Reading mutations in a minibinder against a LuxR-type domain

The target is an HTH luxR-type domain-containing protein from unclassified Acidobacteriota, possibly just one domain of it: MERNQPGALNLESVTRKFRLTKRETETVKLLLQDLSTKQIASRMDISPNTAKAFLRSVMIKVGAENRTGIIARLLQASKAMNGEGLL

The starting design is a 92-residue minibinder: SRRELFNDVWEEASEELGFKFTLKEFLEKAPEYRGVSEKNVDPLILDFFKDLLKTSENPEEAAEPAASLISGMSEEQQLAYAFLFGSLVLQQ

A model of the two together, with the target as the first chain:
């Protein structure tokens, strides 16, 4: 269970950077809530195979090898966009 | 036919993602993408498309995630990978 979504994660900026669709963004939001693939599928009213496919699409887009890697890449990108270290 | 099925699936997915080409328009642009084959593409994306088509119960289930991935690419790659996905569908 990962609850490392700091207040610095700007999902709007990150989804724009990686060109995530609405469905992929919804998938990421649910992933950040520690939902399993089956729970994500239920929430989005799609099959578990389709939810897995959206997760794989997100992995490819952000350059992650697994679900935990998605979160790491989003946090890293969000920190860079927030200008952390600009001042 | 597989062509008609591809057109129906593609039109539905492409409206959401802003693609403007039908199968006929893909065939008109095919000379620009004739070098696109299973050997010349990102193997992760190729495996993704093949898995979608293998595990999906219908083309509509495969088309949305495929179009979703393609939408994140550059315009040139979008057309190339849309052509690749379409050719895989037609091989079904």

The site spans the target's helical residues R23, E24, N49, T50, K52, A53, F54, R56, S57, I60 and K61, with R19, T21, I46 and S47 in loops. The binder meets it with its third and fourth helices. All structures and binding outcomes here come from computation, not measurement. Mutations are always in the binder, and each variant is compared with the baseline, the best design so far.

What does T55I/E64D do to the starting design? T55 grazes the target's N49, while E64 forms a salt bridge with the target's R23 and rests against its F54. The variant is predicted to bind far more weakly, with no reliable pose. Aspartate keeps the charge but is one carbon shorter and may not reach R23, although T55I could also contribute.

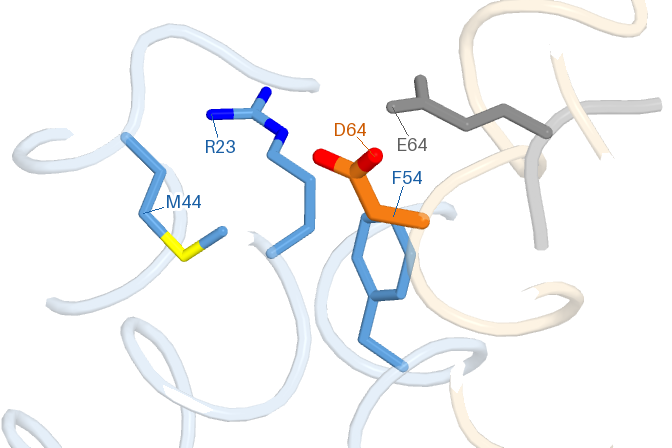
E64D on the baseline pose near target R23, M44 and F54, with the old side chain gray, the new one orange and target residues blue. The close-ups each come from a single predicted structure, whose polar contacts are dashed; the text counts only contacts that most of the models share.

How does P65V/I70V fare? P65 sits against the target's A53 and F54, and I70 has no lasting target contact. Predicted affinity increases, and this becomes the baseline. V65 keeps proline's partners, and I70V adds none. Binder E61 gains contacts with target I46, T50 and the S47 backbone, while binder L69 loses target S57. Valine may help by restoring a helical backbone NH while staying small and nonpolar, but the two mutations are not separated.

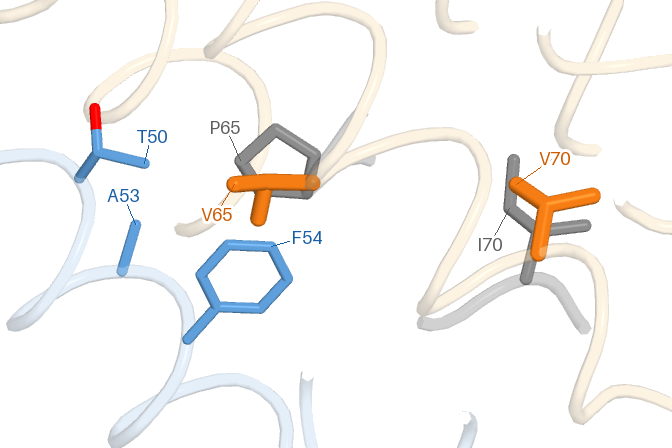
P65V and I70V, with target T50, A53 and F54.

What follows from G35K/D47K/T55E? G35 lies in a loop without steady target contact, D47 now pairs with target R56, and the backbone of T55 hydrogen-bonds to target N49. The variant ranks higher, and all three mutations carry forward. Neither lysine holds onto the target, and E55 keeps the backbone bond. The contacts do not explain the gain, though they suggest the D47 salt bridge is dispensable.

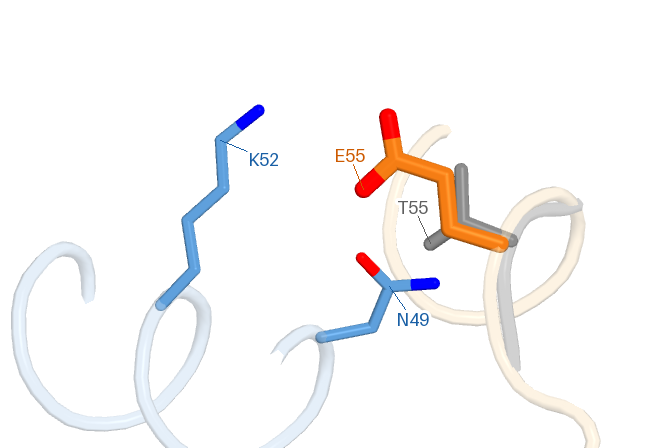
T55E beside target N49 and K52.

What happens with I45S/E64D? I45 brushes target I60, and E64 still engages target R23 and F54. Predicted affinity decreases sharply, and the complex cannot be placed with confidence. A second loss involving E64D strengthens the suspicion that glutamate's length matters, though serine also removes nonpolar bulk from the third helix.

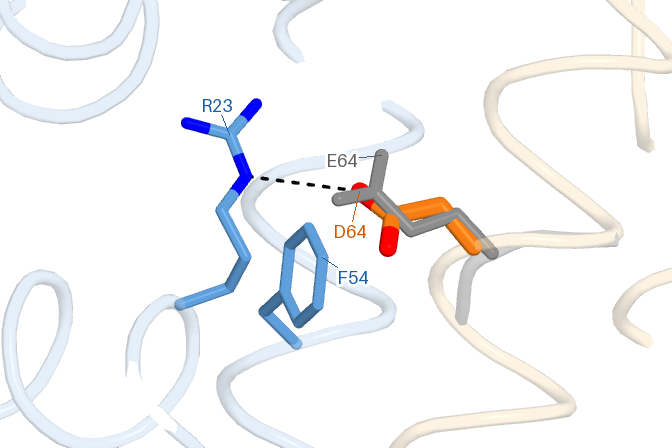
E64D beside target R23 and F54.

How does L52S/L69F compare? L52 is in slight contact with target A53, and L69 lies against target I60 and K61. This is a much poorer predicted binder, lacking a dependable pose. A rigid phenyl ring may not fit where leucine does, and serine may weaken the binder's own packing.

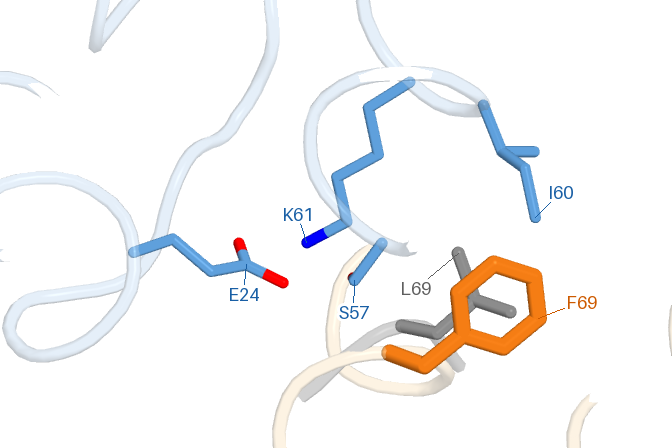
L69F among target E24, S57, I60 and K61.

What is the effect of E61D/S87A? E61 rests on target I46 and T50 and hydrogen-bonds to target S47 and T50, while S87 makes no steady target contact. The variant ranks about level, so the baseline stays. D61 only skims S47 and T50, and A87 gains no partner. Glutamate's full set of contacts appears unnecessary here, perhaps because the negative charge remains.

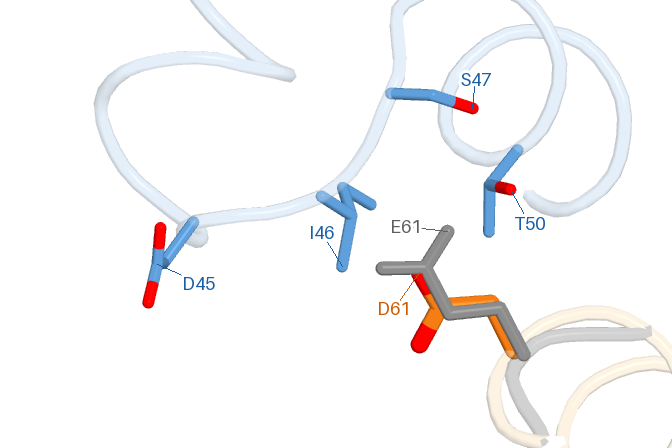
E61D near target D45, I46, S47 and T50.

Where does F48Y/E61N land? F48 covers target A53, R56, S57 and I60, and E61 bonds to target S47 and T50. It ranks far lower, and no trustworthy pose emerges. Tyrosine may push a hydroxyl into a snug, largely nonpolar contact, while asparagine resembles the tolerated aspartate but lacks its charge. Either could account for the loss.

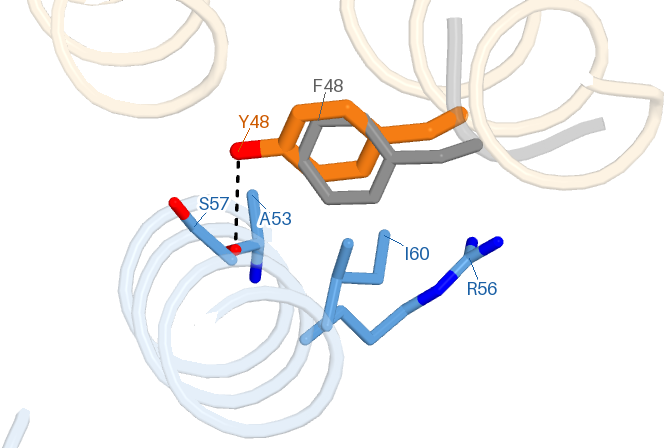
F48Y with target A53, R56, S57 and I60.

What comes of E64D/L69E? E64 reaches target R23 and F54, and L69 meets target I60 and K61. Predicted binding is much weaker, and the pose is unresolved. Besides the shortened acid at 64, a carboxylate beside I60 is probably costly to strip of water, even with the positive K61 nearby.

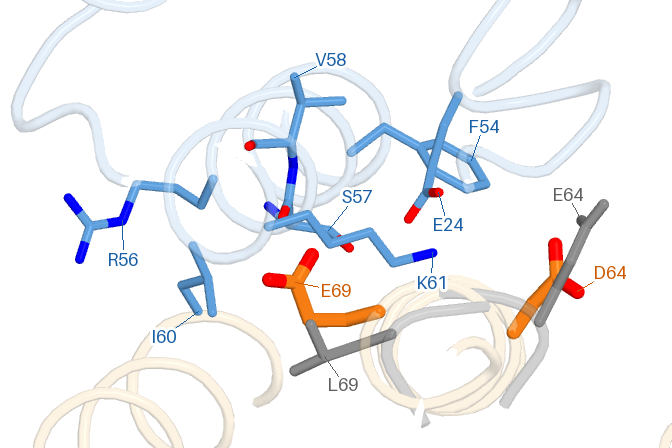
E64D and L69E on the baseline pose, with target residues including F54, S57, I60 and K61.

What does N40G/E61H/S71A bring? Loop residue N40 has no stable target partner, E61 bonds to target S47 and T50, and S71 lightly touches target T21 and K61. Predicted affinity decreases greatly, leaving the binding mode uncertain. Histidine is a bulky, mostly neutral replacement for a carboxylate, which fits a preference for acid at 61, but the other mutations cloud the inference.

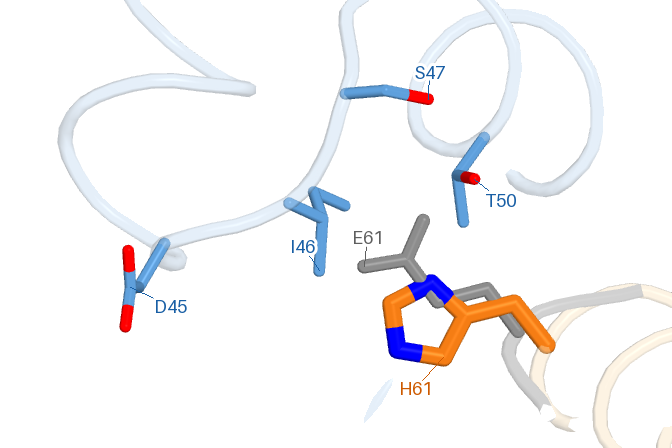
E61H near target D45, I46, S47 and T50.

How does the design respond to F48W/L69T? F48 spans target A53, R56, S57 and I60, and L69 adjoins it on I60 and K61. The variant is predicted to bind far more weakly. W48 retains only A53 and R56, and T69 trades its packing for a hydrogen bond to S57. Binder L52 settles on target A53 and binder S71 bonds to target K61, but these additions apparently cannot make up for both mutated residues leaving I60.

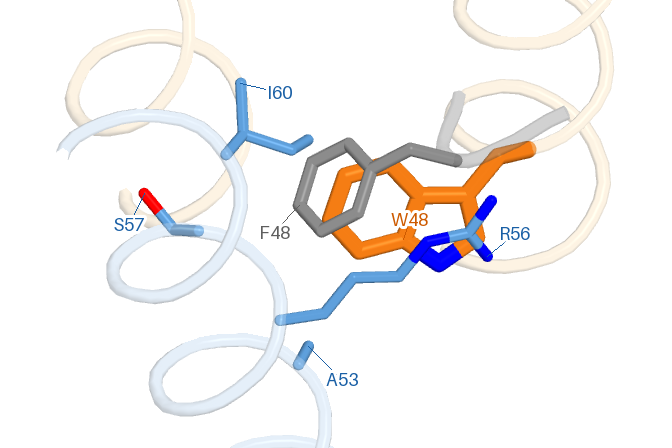
F48W with target A53, R56, S57 and I60.

What about E55M/E61K/L69I? E55 bonds through its backbone to target N49, E61 engages target I46, S47 and T50, and L69 contacts target I60 and K61. The result ranks much lower and has no credible pose. Lysine reverses the charge at 61 and cannot accept hydrogen bonds from the target's hydroxyls. Isoleucine's branching near the backbone may also fit poorly at 69.

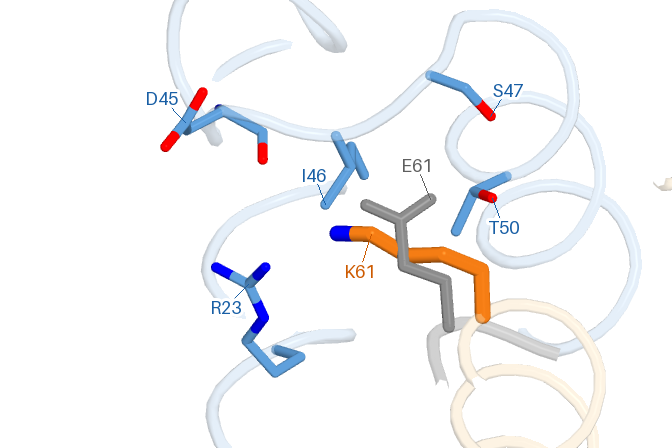
E61K on the baseline pose, near target R23, D45, I46, S47 and T50.

How does I45T/L52I/V65L turn out? I45 and L52 just reach target I60 and A53 respectively, and V65 nestles against target A53 and F54. It is a far poorer predicted binder, with no reliable placement. Leucine may be too long for a space that accepts proline and valine, though the other mutations could disturb the third helix.

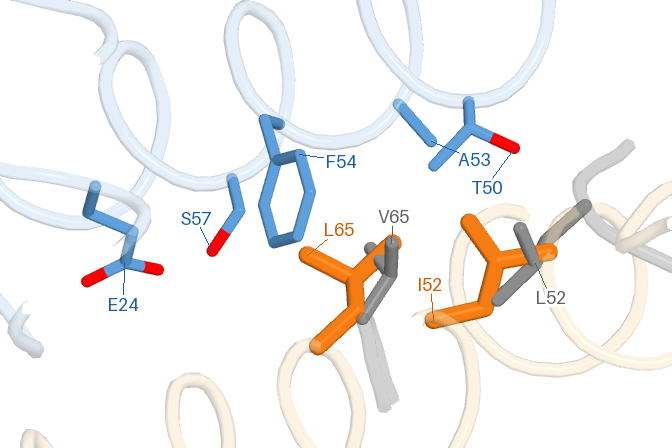
V65L and L52I, with target E24, T50, A53, F54 and S57.

What results from L52F/E55Q/L69A? L52 grazes target A53, the E55 backbone bonds to target N49, and L69 leans on target I60 and K61. Predicted affinity decreases steeply. The pose shifts, with F52 spreading over target N49, T50 and A53, Q55 losing contact and A69 only brushing target S57. Binder S68 and S71 gain contacts, but binder F48 leaves target S57 and I60, and binder E61 loses a bond to target S47. Added bulk at 52 and lost bulk at 69 may together tip the binder off I60.

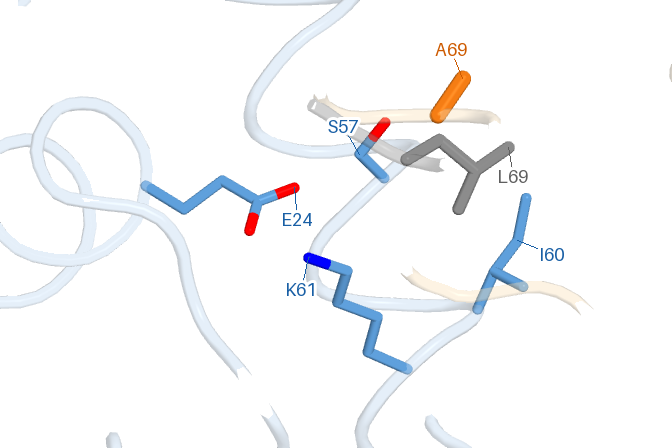
L69A among target E24, S57, I60 and K61.

Where does L52E/E61K/S71N rank? L52 lightly meets target A53, E61 bonds to target S47 and T50, and S71 skims target T21 and K61. It ranks far below the baseline, without a convincing pose. The charge reversal at 61 is again a suspect, as is a new charge beside the nonpolar A53.

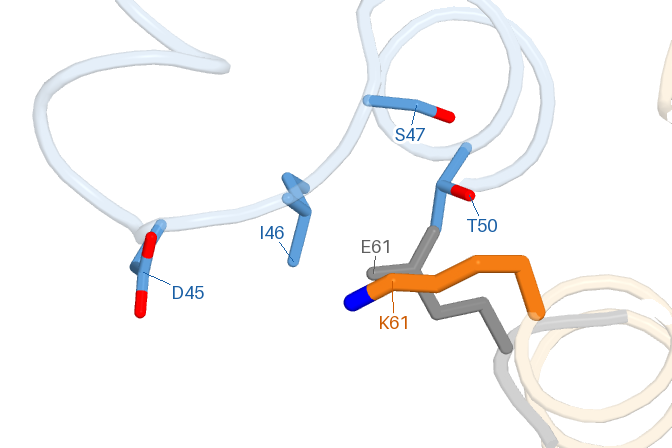
E61K near target D45, I46, S47 and T50.

What does F48A/E61M/V65W change? F48 covers the target patch from A53 to I60, E61 engages target I46, S47 and T50, and V65 touches target A53 and F54. The variant is predicted to bind much more weakly. In a shifted pose, A48 meets target T50, M61 has no steady partner, and W65 lies on target R23, I46 and F54. Binder S68 and S71 gain contacts, but binder E64 loses target F54, and binder L69 loses target I60 and K61. Tryptophan plausibly forces a new arrangement that alanine and methionine cannot support.

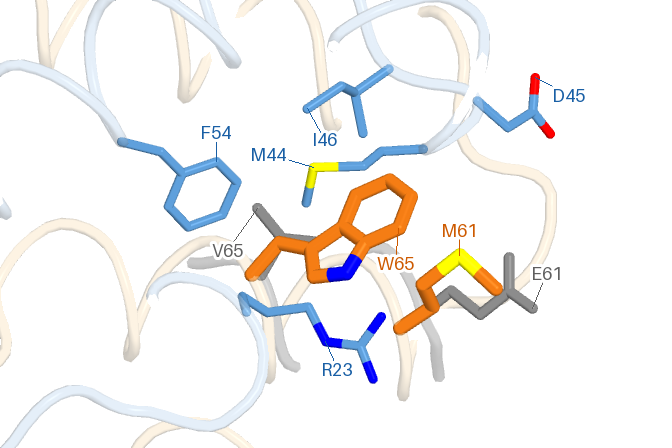
V65W and E61M with the old binder laid onto the new pose, near target R23, M44, D45, I46 and F54.

How does A62I/L84F perform? Neither A62 in the fourth helix nor L84 in the fifth has a steady target contact. The variant is a better predicted binder and becomes the baseline. The new residues also make no lasting contact, so the interface offers no direct explanation. Larger nonpolar side chains might firm up the binder's fold.

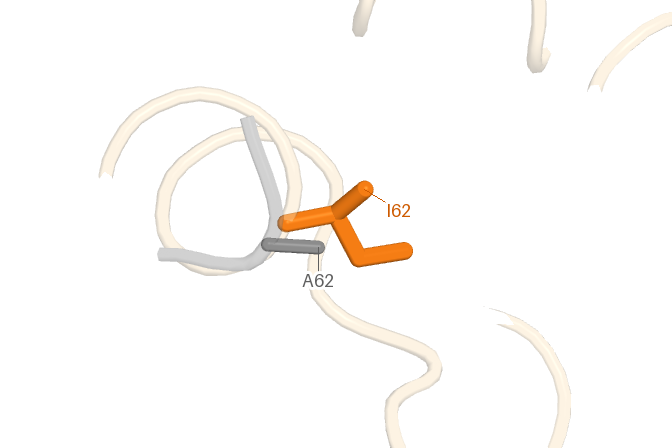
A62I, with no target residue close enough to draw.

What is the outcome of L44K/A67I? L44 brushes target I60, and A67 has no regular target partner. It ranks far lower. K44 still brushes I60 and I67 gains no partner, so contacts do not explain the drop. A charge at 44 or extra bulk at 67 may upset the binder's internal packing.

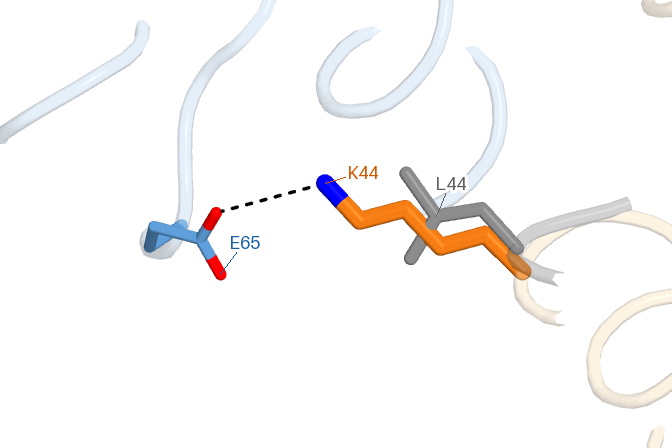
L44K near target E65.

What happens under E55H/S71P? In this baseline, E55 both rests on and backbone-bonds to target N49 and forms a salt bridge with target R56, while S71 grazes target T21 and K61. Predicted affinity decreases markedly, with no dependable pose. Histidine would give up the salt bridge, and proline could distort the fourth helix, so either may be responsible.

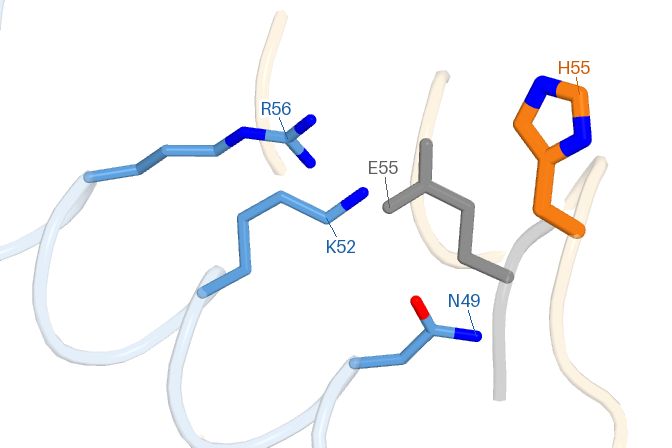
E55H on the baseline pose, near target N49, K52 and R56.

The best design overall carries G35K/D47K/T55E/A62I/P65V/I70V/L84F, ranks far higher than the start and has a confidently predicted interface: SRRELFNDVWEEASEELGFKFTLKEFLEKAPEYRKVSEKNVDPLILKFFKDLLKESENPEEIAEVAASLVSGMSEEQQLAYAFFFGSLVLQQ

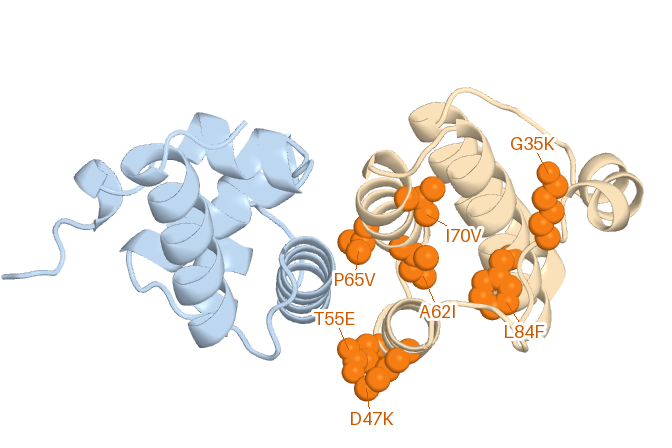
The final complex, with the target pale blue, the binder pale orange and side chains that differ from the start as orange spheres.

The predictions favor a closely fitted nonpolar center. Binder F48 and L69 cover the target surface around S57 and I60, and a compact V65 sits on target A53 and F54. Around this center, binder D51 and E55 pair with target R56, and the full-length glutamate E64 reaches target R23. Binder position 61 faces target S47 and T50, where glutamate and aspartate both serve. Binder S68 hydrogen-bonds to target T21, E24 and K61, and the backbone of binder G72 bonds to target R19.

The predictions argue against replacing F48 or L69, enlarging V65, shortening E64 or removing the negative charge at 61. Positions with little or no target contact also deserve care, since mutations there accompany both gains and large losses. Because every variant combines mutations, these preferences are inferred from recurring patterns, and none is established for a single mutation.